Interviewer: The binder covers a surface of helices and loops that mixes charged, polar and aromatic side chains, on a YdaS family helix-turn-helix protein from Enterobacterales.

The target sequence is: MEKYWDSLSKEGRSSLASQVGRSPDYLRLVFKGHKKASFALAQRIEEVTGMQVTKNDLRPDIYGKSTSVKAGLAATNRGGNCG

The starting design, a 94-residue minibinder, is: SLSEKERRKLIVMLEHIQDQAENGLFYYLFRHRRAKAAGDKKAAKKYKRLIKKMKKLIKKIKRLVRKAKKGKMNALKALRKVKRLVRNFKKANN

Modelled complex:
Amino acid sequence: MEKYWDSLSKEGRSSLASQVGRSPDYLRLVFKGHKKASFALAQRIEEVTGMQVTKNDLRPDIYGKSTSVKAGLAATNRGGNCG
Amino acid sequence: SLSEKERRKLIVMLEHIQDQAENGLFYYLFRHRRAKAAGDKKAAKKYKRLIKKMKKLIKKIKRLVRKAKKGKMNALKALRKVKRLVRNFKKANN
């Protein structure tokens, strides 16, 4: 998720922030892992980014470790999260 | 008066508190559903009331974010009150 945020232009960051209803400053902290998004914010970010950043990426403490499409082939359901 | 740096910091703090309150609302919604499924009418009524209070709190925080974006000075006093209410919710929730 941090890499996704860093890849956005300044305008892209502002657009995302506007769409999810937060300031760019706050979203930066969320994507850098300094603040934990609410359940609602995490779902909204997932929707707006088209699953490029999932609620699992934002809240692994609640939803479990992300099975990102780019990394999560269909192989395992129980990555590092079983335990 | 708030400098631009102070205004931005205030907005971040308010949005953090908003997220804490939204998480609390989600917790109450979950507990309310469990209480209804279990037929526990007293618990369901309790959580329904807490849901109402938390929704009002979230509305208040959102208004403070708008005021902070405009540079309004009263936002600092209101932020302290909102922090206290969220803290009390978290304590009662644990």

How do they meet?

Designer: Through the binder's first helix. Its R8, V12, E15 and H16 cover the target's R22, S23, D25, Y26 and K35. Further along, its D19, E22, N23 and F26 meet the target's R22, Y26, S38 and F39. Every structure and binding effect here is computed, and none is measured.

Interviewer: The first candidate is E15->Y. The binder's E15 lies against the target's R22, S23 and Y26, and hydrogen-bonds to S23's side chain and backbone. Would one anticipate a drop in predicted binding?

Designer: Yes, much weaker binding is predicted. No reliable bound arrangement emerges. A bulky ring probably cannot reproduce the carboxylate's hydrogen bonds.

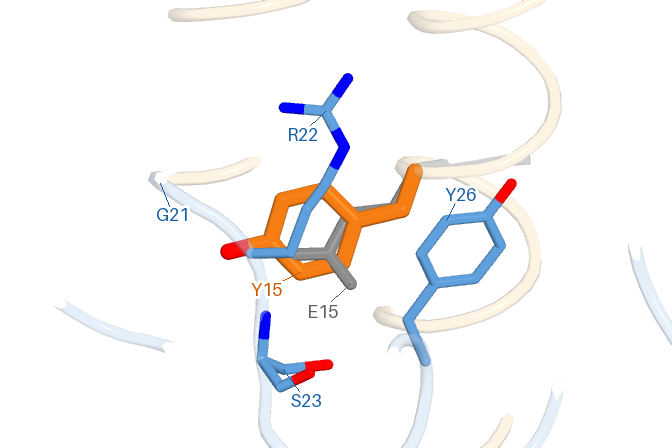
E15->Y overlaid on the earlier pose, with the old side chain gray, the new one orange and the target's R22, S23 and Y26 blue. The close-ups each come from a single predicted structure, whose polar contacts are dashed; the description keeps to bonds found in a majority of the models.

Interviewer: Take I11->V, V12->A, E15->D and F26->M together. In that order, the old residues graze the target's S23, rest on its D25 and Y26, hydrogen-bond to its S23, and lean on its F39. Any binding penalty?

Designer: Yes, a penalty is predicted. The binder shifts, its A12 loses the target's D25, and its D15 keeps the hydrogen bonds but packs less against the target's S23. Shorter side chains may fit less snugly, though no single mutation can be blamed.

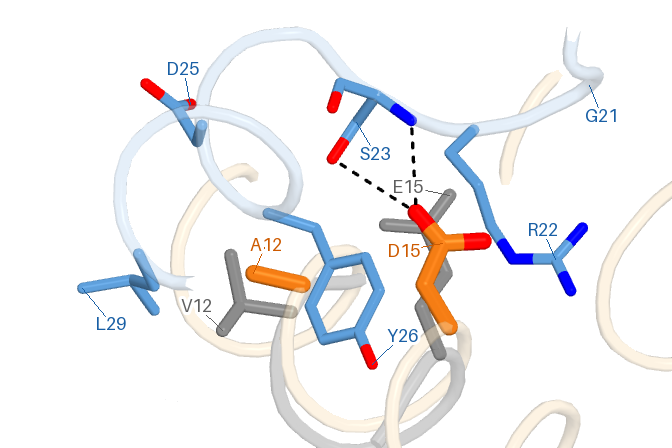
E15->D and V12->A near the target's R22, S23, D25 and Y26.

Interviewer: Now Q18->M, D19->F, E22->P and F26->L. The binder's Q18 brushes the target's R22, its D19 and E22 both form salt bridges with that arginine, and its F26 meets the target's F39. Could these cost it some grip?

Designer: Yes, the modelled grip loosens greatly, with no convincing placement. Losing both acids and putting proline inside a helix are plausible causes.

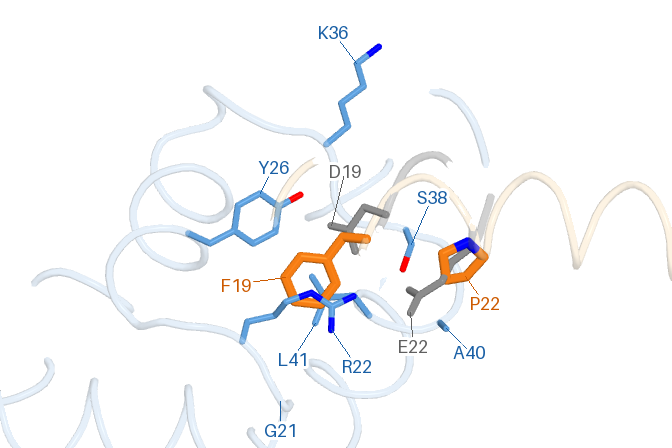
D19->F and E22->P overlaid on the earlier pose, near the target's R22, Y26 and S38.

Interviewer: The binder's A75, in its third helix, has no lasting target contact. Is A75->P likely to strengthen predicted binding?

Designer: Yes, the predictions say so, and this becomes the best design so far. The proline stays off the target too. The binder's N23 gains a hydrogen bond to the target's R59 while losing its packing on F39, and the binder's F26 reaches the target's I62. Any influence is presumably indirect.

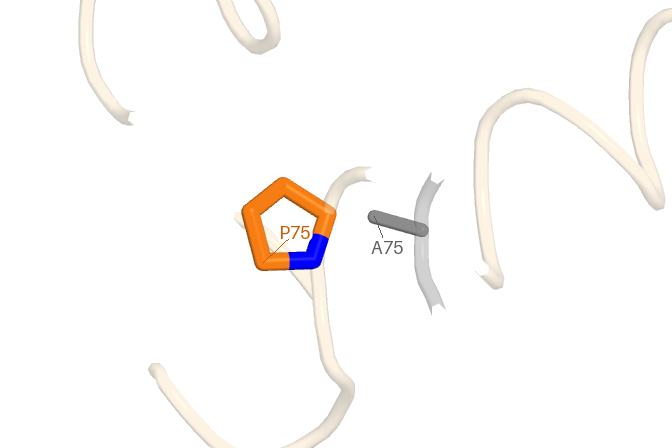
A75->P, with no target residue close enough to draw.

Interviewer: With P75 kept, consider E22->R. The binder's E22 pairs with the target's R22 and hydrogen-bonds to its S38. Does that hurt or help?

Designer: It hurts predicted binding badly, leaving no dependable pose. Two positive charges would face each other, and they probably repel.

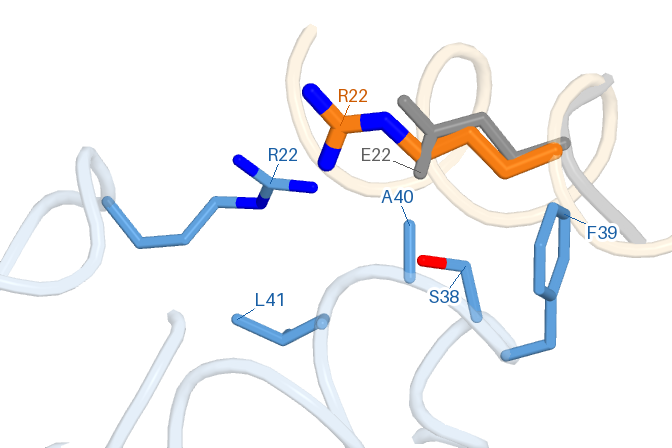
E22->R overlaid on the earlier pose, near the target's R22 and S38.

Interviewer: The binder's Q20 is on the first helix but makes no consistent target contact. Would one expect Q20->A to bind less well than the best design so far?

Designer: Yes, far weaker binding is expected, and the complex becomes uncertain. The contacts don't explain why.

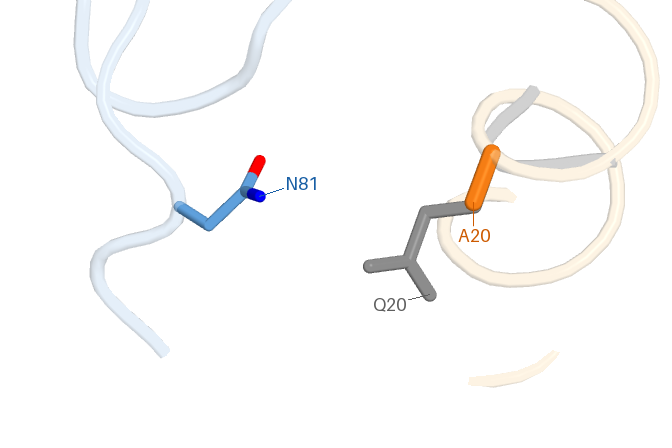
Q20->A overlaid on the earlier pose, near the target's N81.

Interviewer: Next come N23->D, R33->Q, V65->I and K72->L. Only the binder's N23 steadily touches the target, resting on S38 and hydrogen-bonding to R59 and the backbone of F39. Any penalty?

Designer: None; the prediction is a bonus, and all four are carried forward. The binder's D23 keeps those partners and now forms a salt bridge with the target's R59. The binder's D19 also gains a hydrogen bond to the target's S38. The charge pair is an attractive explanation, but this candidate doesn't isolate it.

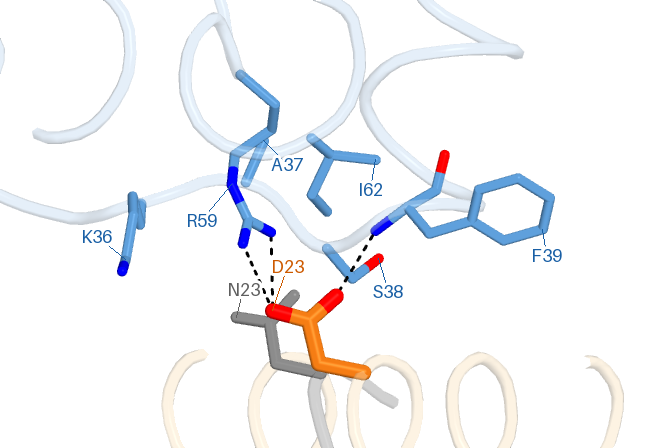
N23->D beside the target's S38, F39 and R59.

Interviewer: The binder's D19 pairs with the target's R22 and hydrogen-bonds to its Y26 and S38. Could D19->E cost some grip?

Designer: Yes, the computed grip loosens. Glutamate keeps the salt bridge and reaches the target's L41, but loses the hydrogen bond to its Y26. The pose moves, and the binder's E22 stops packing against the target's S38. The extra carbon seems to spoil the spacing.

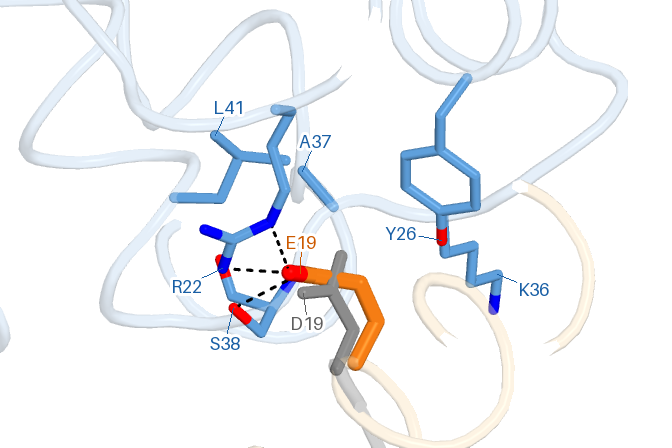
D19->E among the target's R22, Y26, S38 and L41.

Interviewer: Consider V12->L, E22->N, F26->Y and R31->Y. The binder's V12 sits on the target's D25 and Y26, its E22 pairs with the target's R22, and its F26 covers the target's F39 and I62. Its R31 has no regular partner. Is stronger binding predicted?

Designer: No, predicted binding weakens sharply, with no trustworthy docking. The lost acid is one suspect, though crowding by the larger residues could contribute.

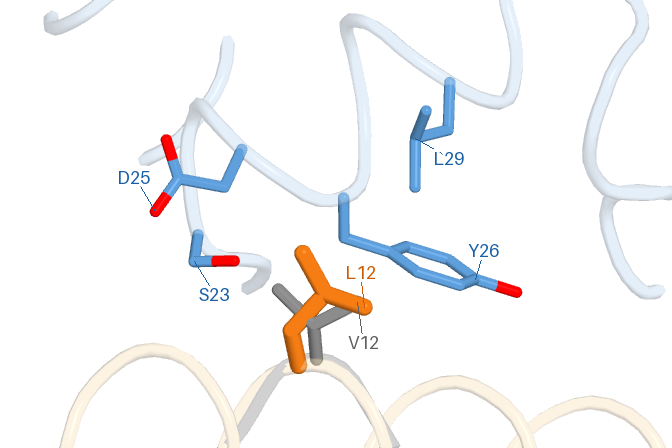
V12->L near the target's D25 and Y26.

Interviewer: The binder's I11 only skims the target's S23. Say whether I11->F hurts or helps.

Designer: It helps in the model, so F11 joins the best design so far. The ring finds no stable target contact, and the binder's D19 loses a hydrogen bond to the target's S38. The contacts leave this gain unexplained.

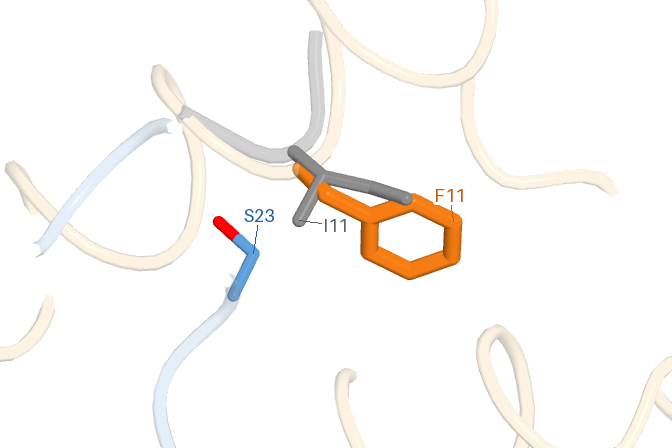
I11->F near the target's S23.

Interviewer: E22->I replaces the binder's acid that engages the target's R22 and S38. Would one anticipate a fall in computed binding?

Designer: Yes, weaker binding is predicted. Isoleucine lies against the target's S38 and F39, and the binder's D19 regains its hydrogen bond to that serine. Apparently neither repays the glutamate's lost salt bridge and hydrogen bond.

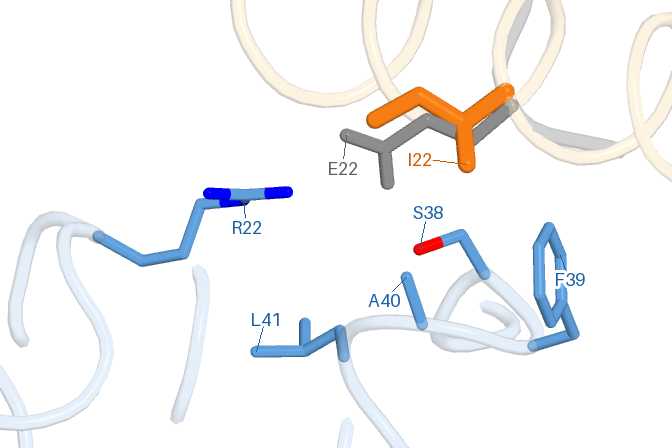
E22->I near the target's R22, S38 and F39.

Interviewer: The binder's K69, in its second helix, lightly brushes the target's G21, R22 and S23. Any penalty from K69->P?

Designer: Yes, a computed penalty. Those light contacts fade, although the binder's F11 now rests on the target's S23. Proline lacks a backbone hydrogen-bond donor and may disturb this helix.

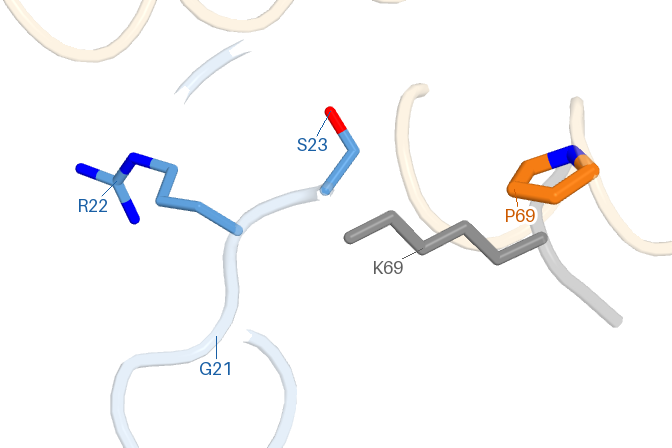
K69->P near the target's G21, R22 and S23.

Interviewer: The binder's D23 touches the target's S38, hydrogen-bonds to its F39 backbone and pairs with its R59. Could D23->E cost some grip?

Designer: Yes, the predicted grip slackens. Only the salt bridge survives. Aspartate's shorter reach probably lets it serve all three partners at once.

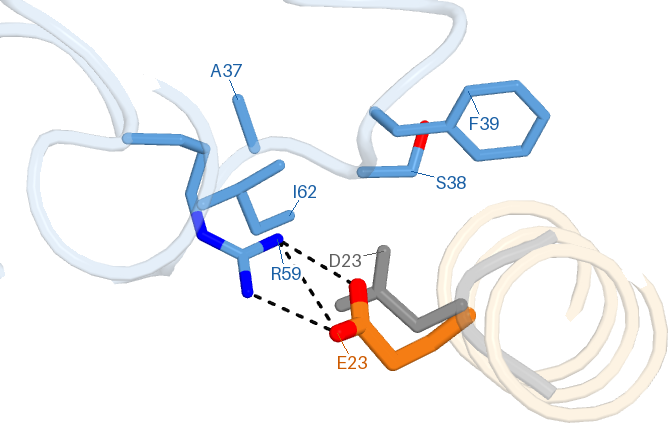
D23->E near the target's S38, F39 and R59.

Interviewer: E15->H changes the binder's residue that hydrogen-bonds to the target's S23. Is it likely to strengthen modelled binding?

Designer: No, it is predicted to weaken binding greatly, and no clear pose forms. Histidine can hydrogen-bond, but probably lacks the shape and negative charge this spot favors.

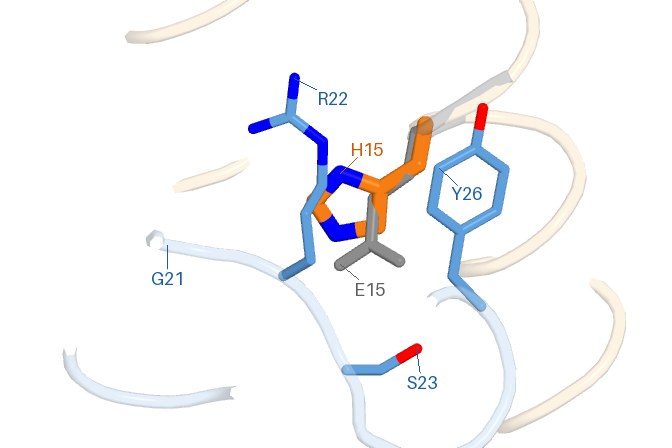
E15->H overlaid on the earlier pose, near the target's R22, S23 and Y26.

Interviewer: And E15->K, replacing that same glutamate beside the target's R22, S23 and Y26? Does it hurt or help?

Designer: It hurts modelled binding severely, again without a credible pose. Lysine cannot accept those hydrogen bonds, and its charge is probably unwelcome near the target's arginine.

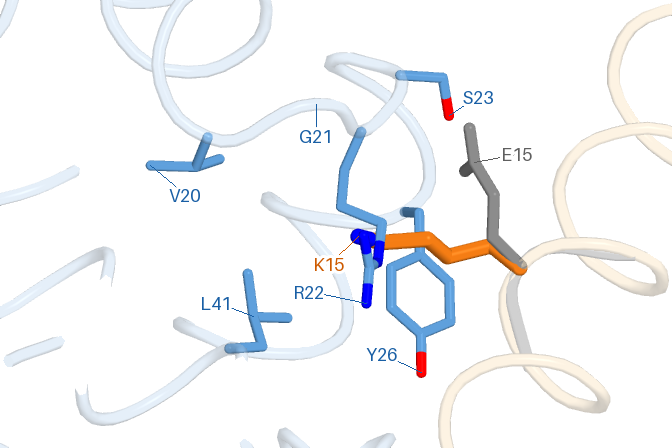
E15->K overlaid on the earlier pose, near the target's R22, S23 and Y26.

Interviewer: E22->Y puts an aromatic ring where the binder meets the target's R22 and S38. Is weaker binding expected?

Designer: Yes, much weaker binding is expected. Tyrosine spreads over the target's S38, F39 and A40, but the salt bridge is gone. As with isoleucine, added packing seems a poor substitute for the charge.

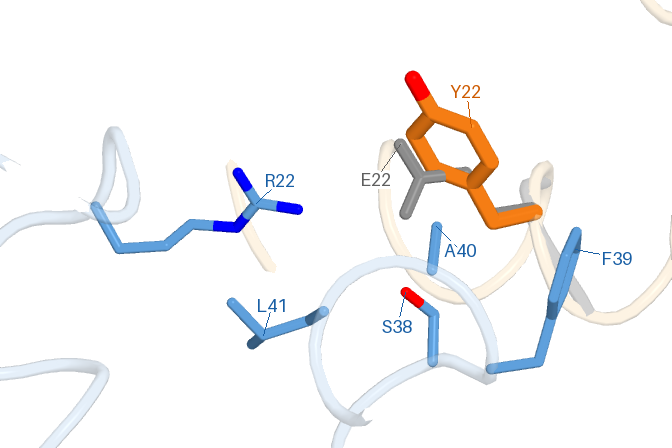
E22->Y near the target's R22, S38, F39 and A40.

Interviewer: Take V12->L, H16->N, E22->A and L29->S. In order, the old residues contact the target's D25 and Y26, its K35, its R22 and S38, and its F39. Any penalty?

Designer: Yes, a large predicted penalty, and the binder finds no settled position. Removing the acid fits the earlier losses, but the other mutations may share the blame.

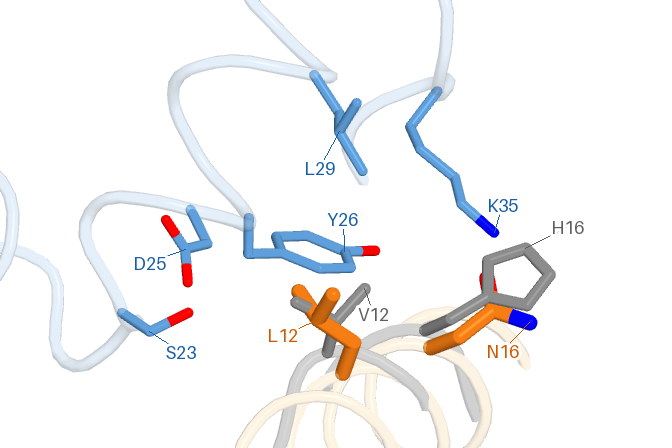
V12->L and H16->N near the target's D25, Y26 and K35.

Interviewer: D23->N restores the binder's original residue where aspartate meets the target's S38, F39 and R59. Could that cost some grip?

Designer: Yes, the modelled grip loosens greatly. Asparagine keeps the same partners, but its link to the target's R59 drops from a salt bridge to a hydrogen bond. With shape nearly unchanged, this points to charge, and suggests that N23->D contributes to the earlier group's gain.

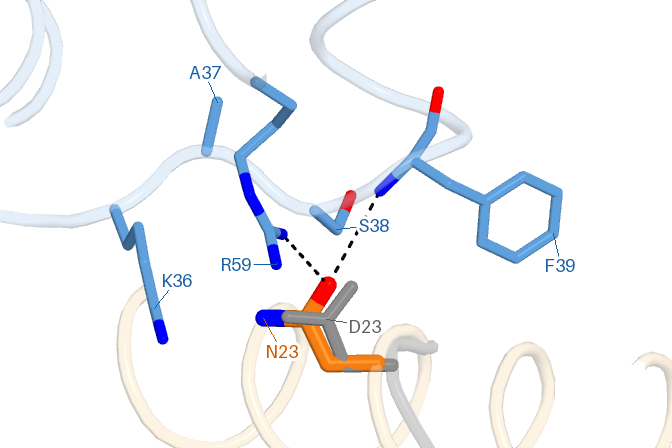
D23->N beside the target's S38, F39 and R59.

Interviewer: Now E15->M, E22->N, L25->A and F26->L. The binder's two acids engage the target's S23 and R22, while its L25 and F26 lie on the target's F39. Is stronger binding expected?

Designer: No, predicted binding is far weaker, with no reliable complex. Polar anchors and hydrophobic cover are reduced together, so their effects can't be separated.

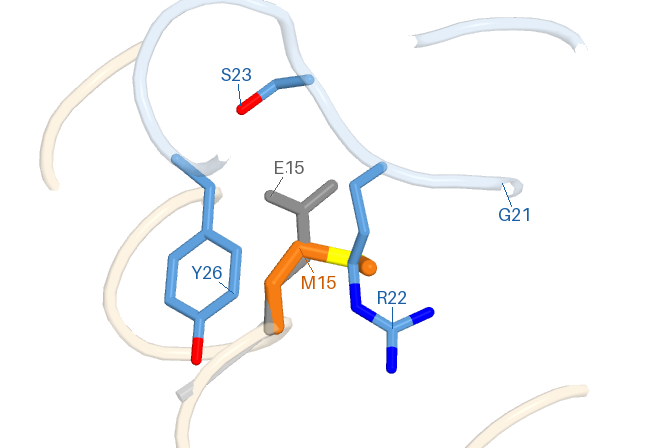
E15->M overlaid on the earlier pose, near the target's R22, S23 and Y26.

Interviewer: Which design comes out best overall?

Designer: The one carrying I11->F, N23->D, R33->Q, V65->I, K72->L and A75->P. It is predicted to bind far better than the start, with a confidently modelled interface.

Its sequence is: SLSEKERRKLFVMLEHIQDQAEDGLFYYLFRHQRAKAAGDKKAAKKYKRLIKKMKKLIKKIKRLIRKAKKGLMNPLKALRKVKRLVRNFKKANN

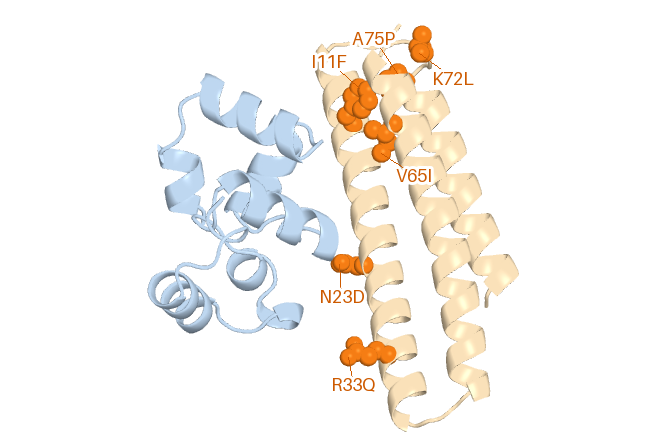
The final complex, with the target pale blue, the binder pale orange and the side chains that differ from the start as orange spheres.

Interviewer: What does this target want from a binder?

Designer: The predictions favor a helix with four precisely placed acids. The binder's E15 hydrogen-bonds to the target's S23, its D19 and E22 share the target's R22, and its D23 links the target's R59 and F39 backbone. Length matters along with charge, since aspartate beats glutamate at binder positions 19 and 23.

At one end, the binder's R8 pairs with the target's D25, its V12 rests on the target's D25 and Y26, and its H16 meets the target's K35. At the other, its hydrophobic L25, F26 and L29 cover the target's F39, with F26 also reaching the target's I62. None of these is mutated alone, so their individual worth is less certain. The predictions also favor the binder's F11, Q20 and P75, for reasons the contacts don't settle.

They argue against neutralizing or reversing the acids, trading them for rings or greasy side chains, and placing proline at binder position 69.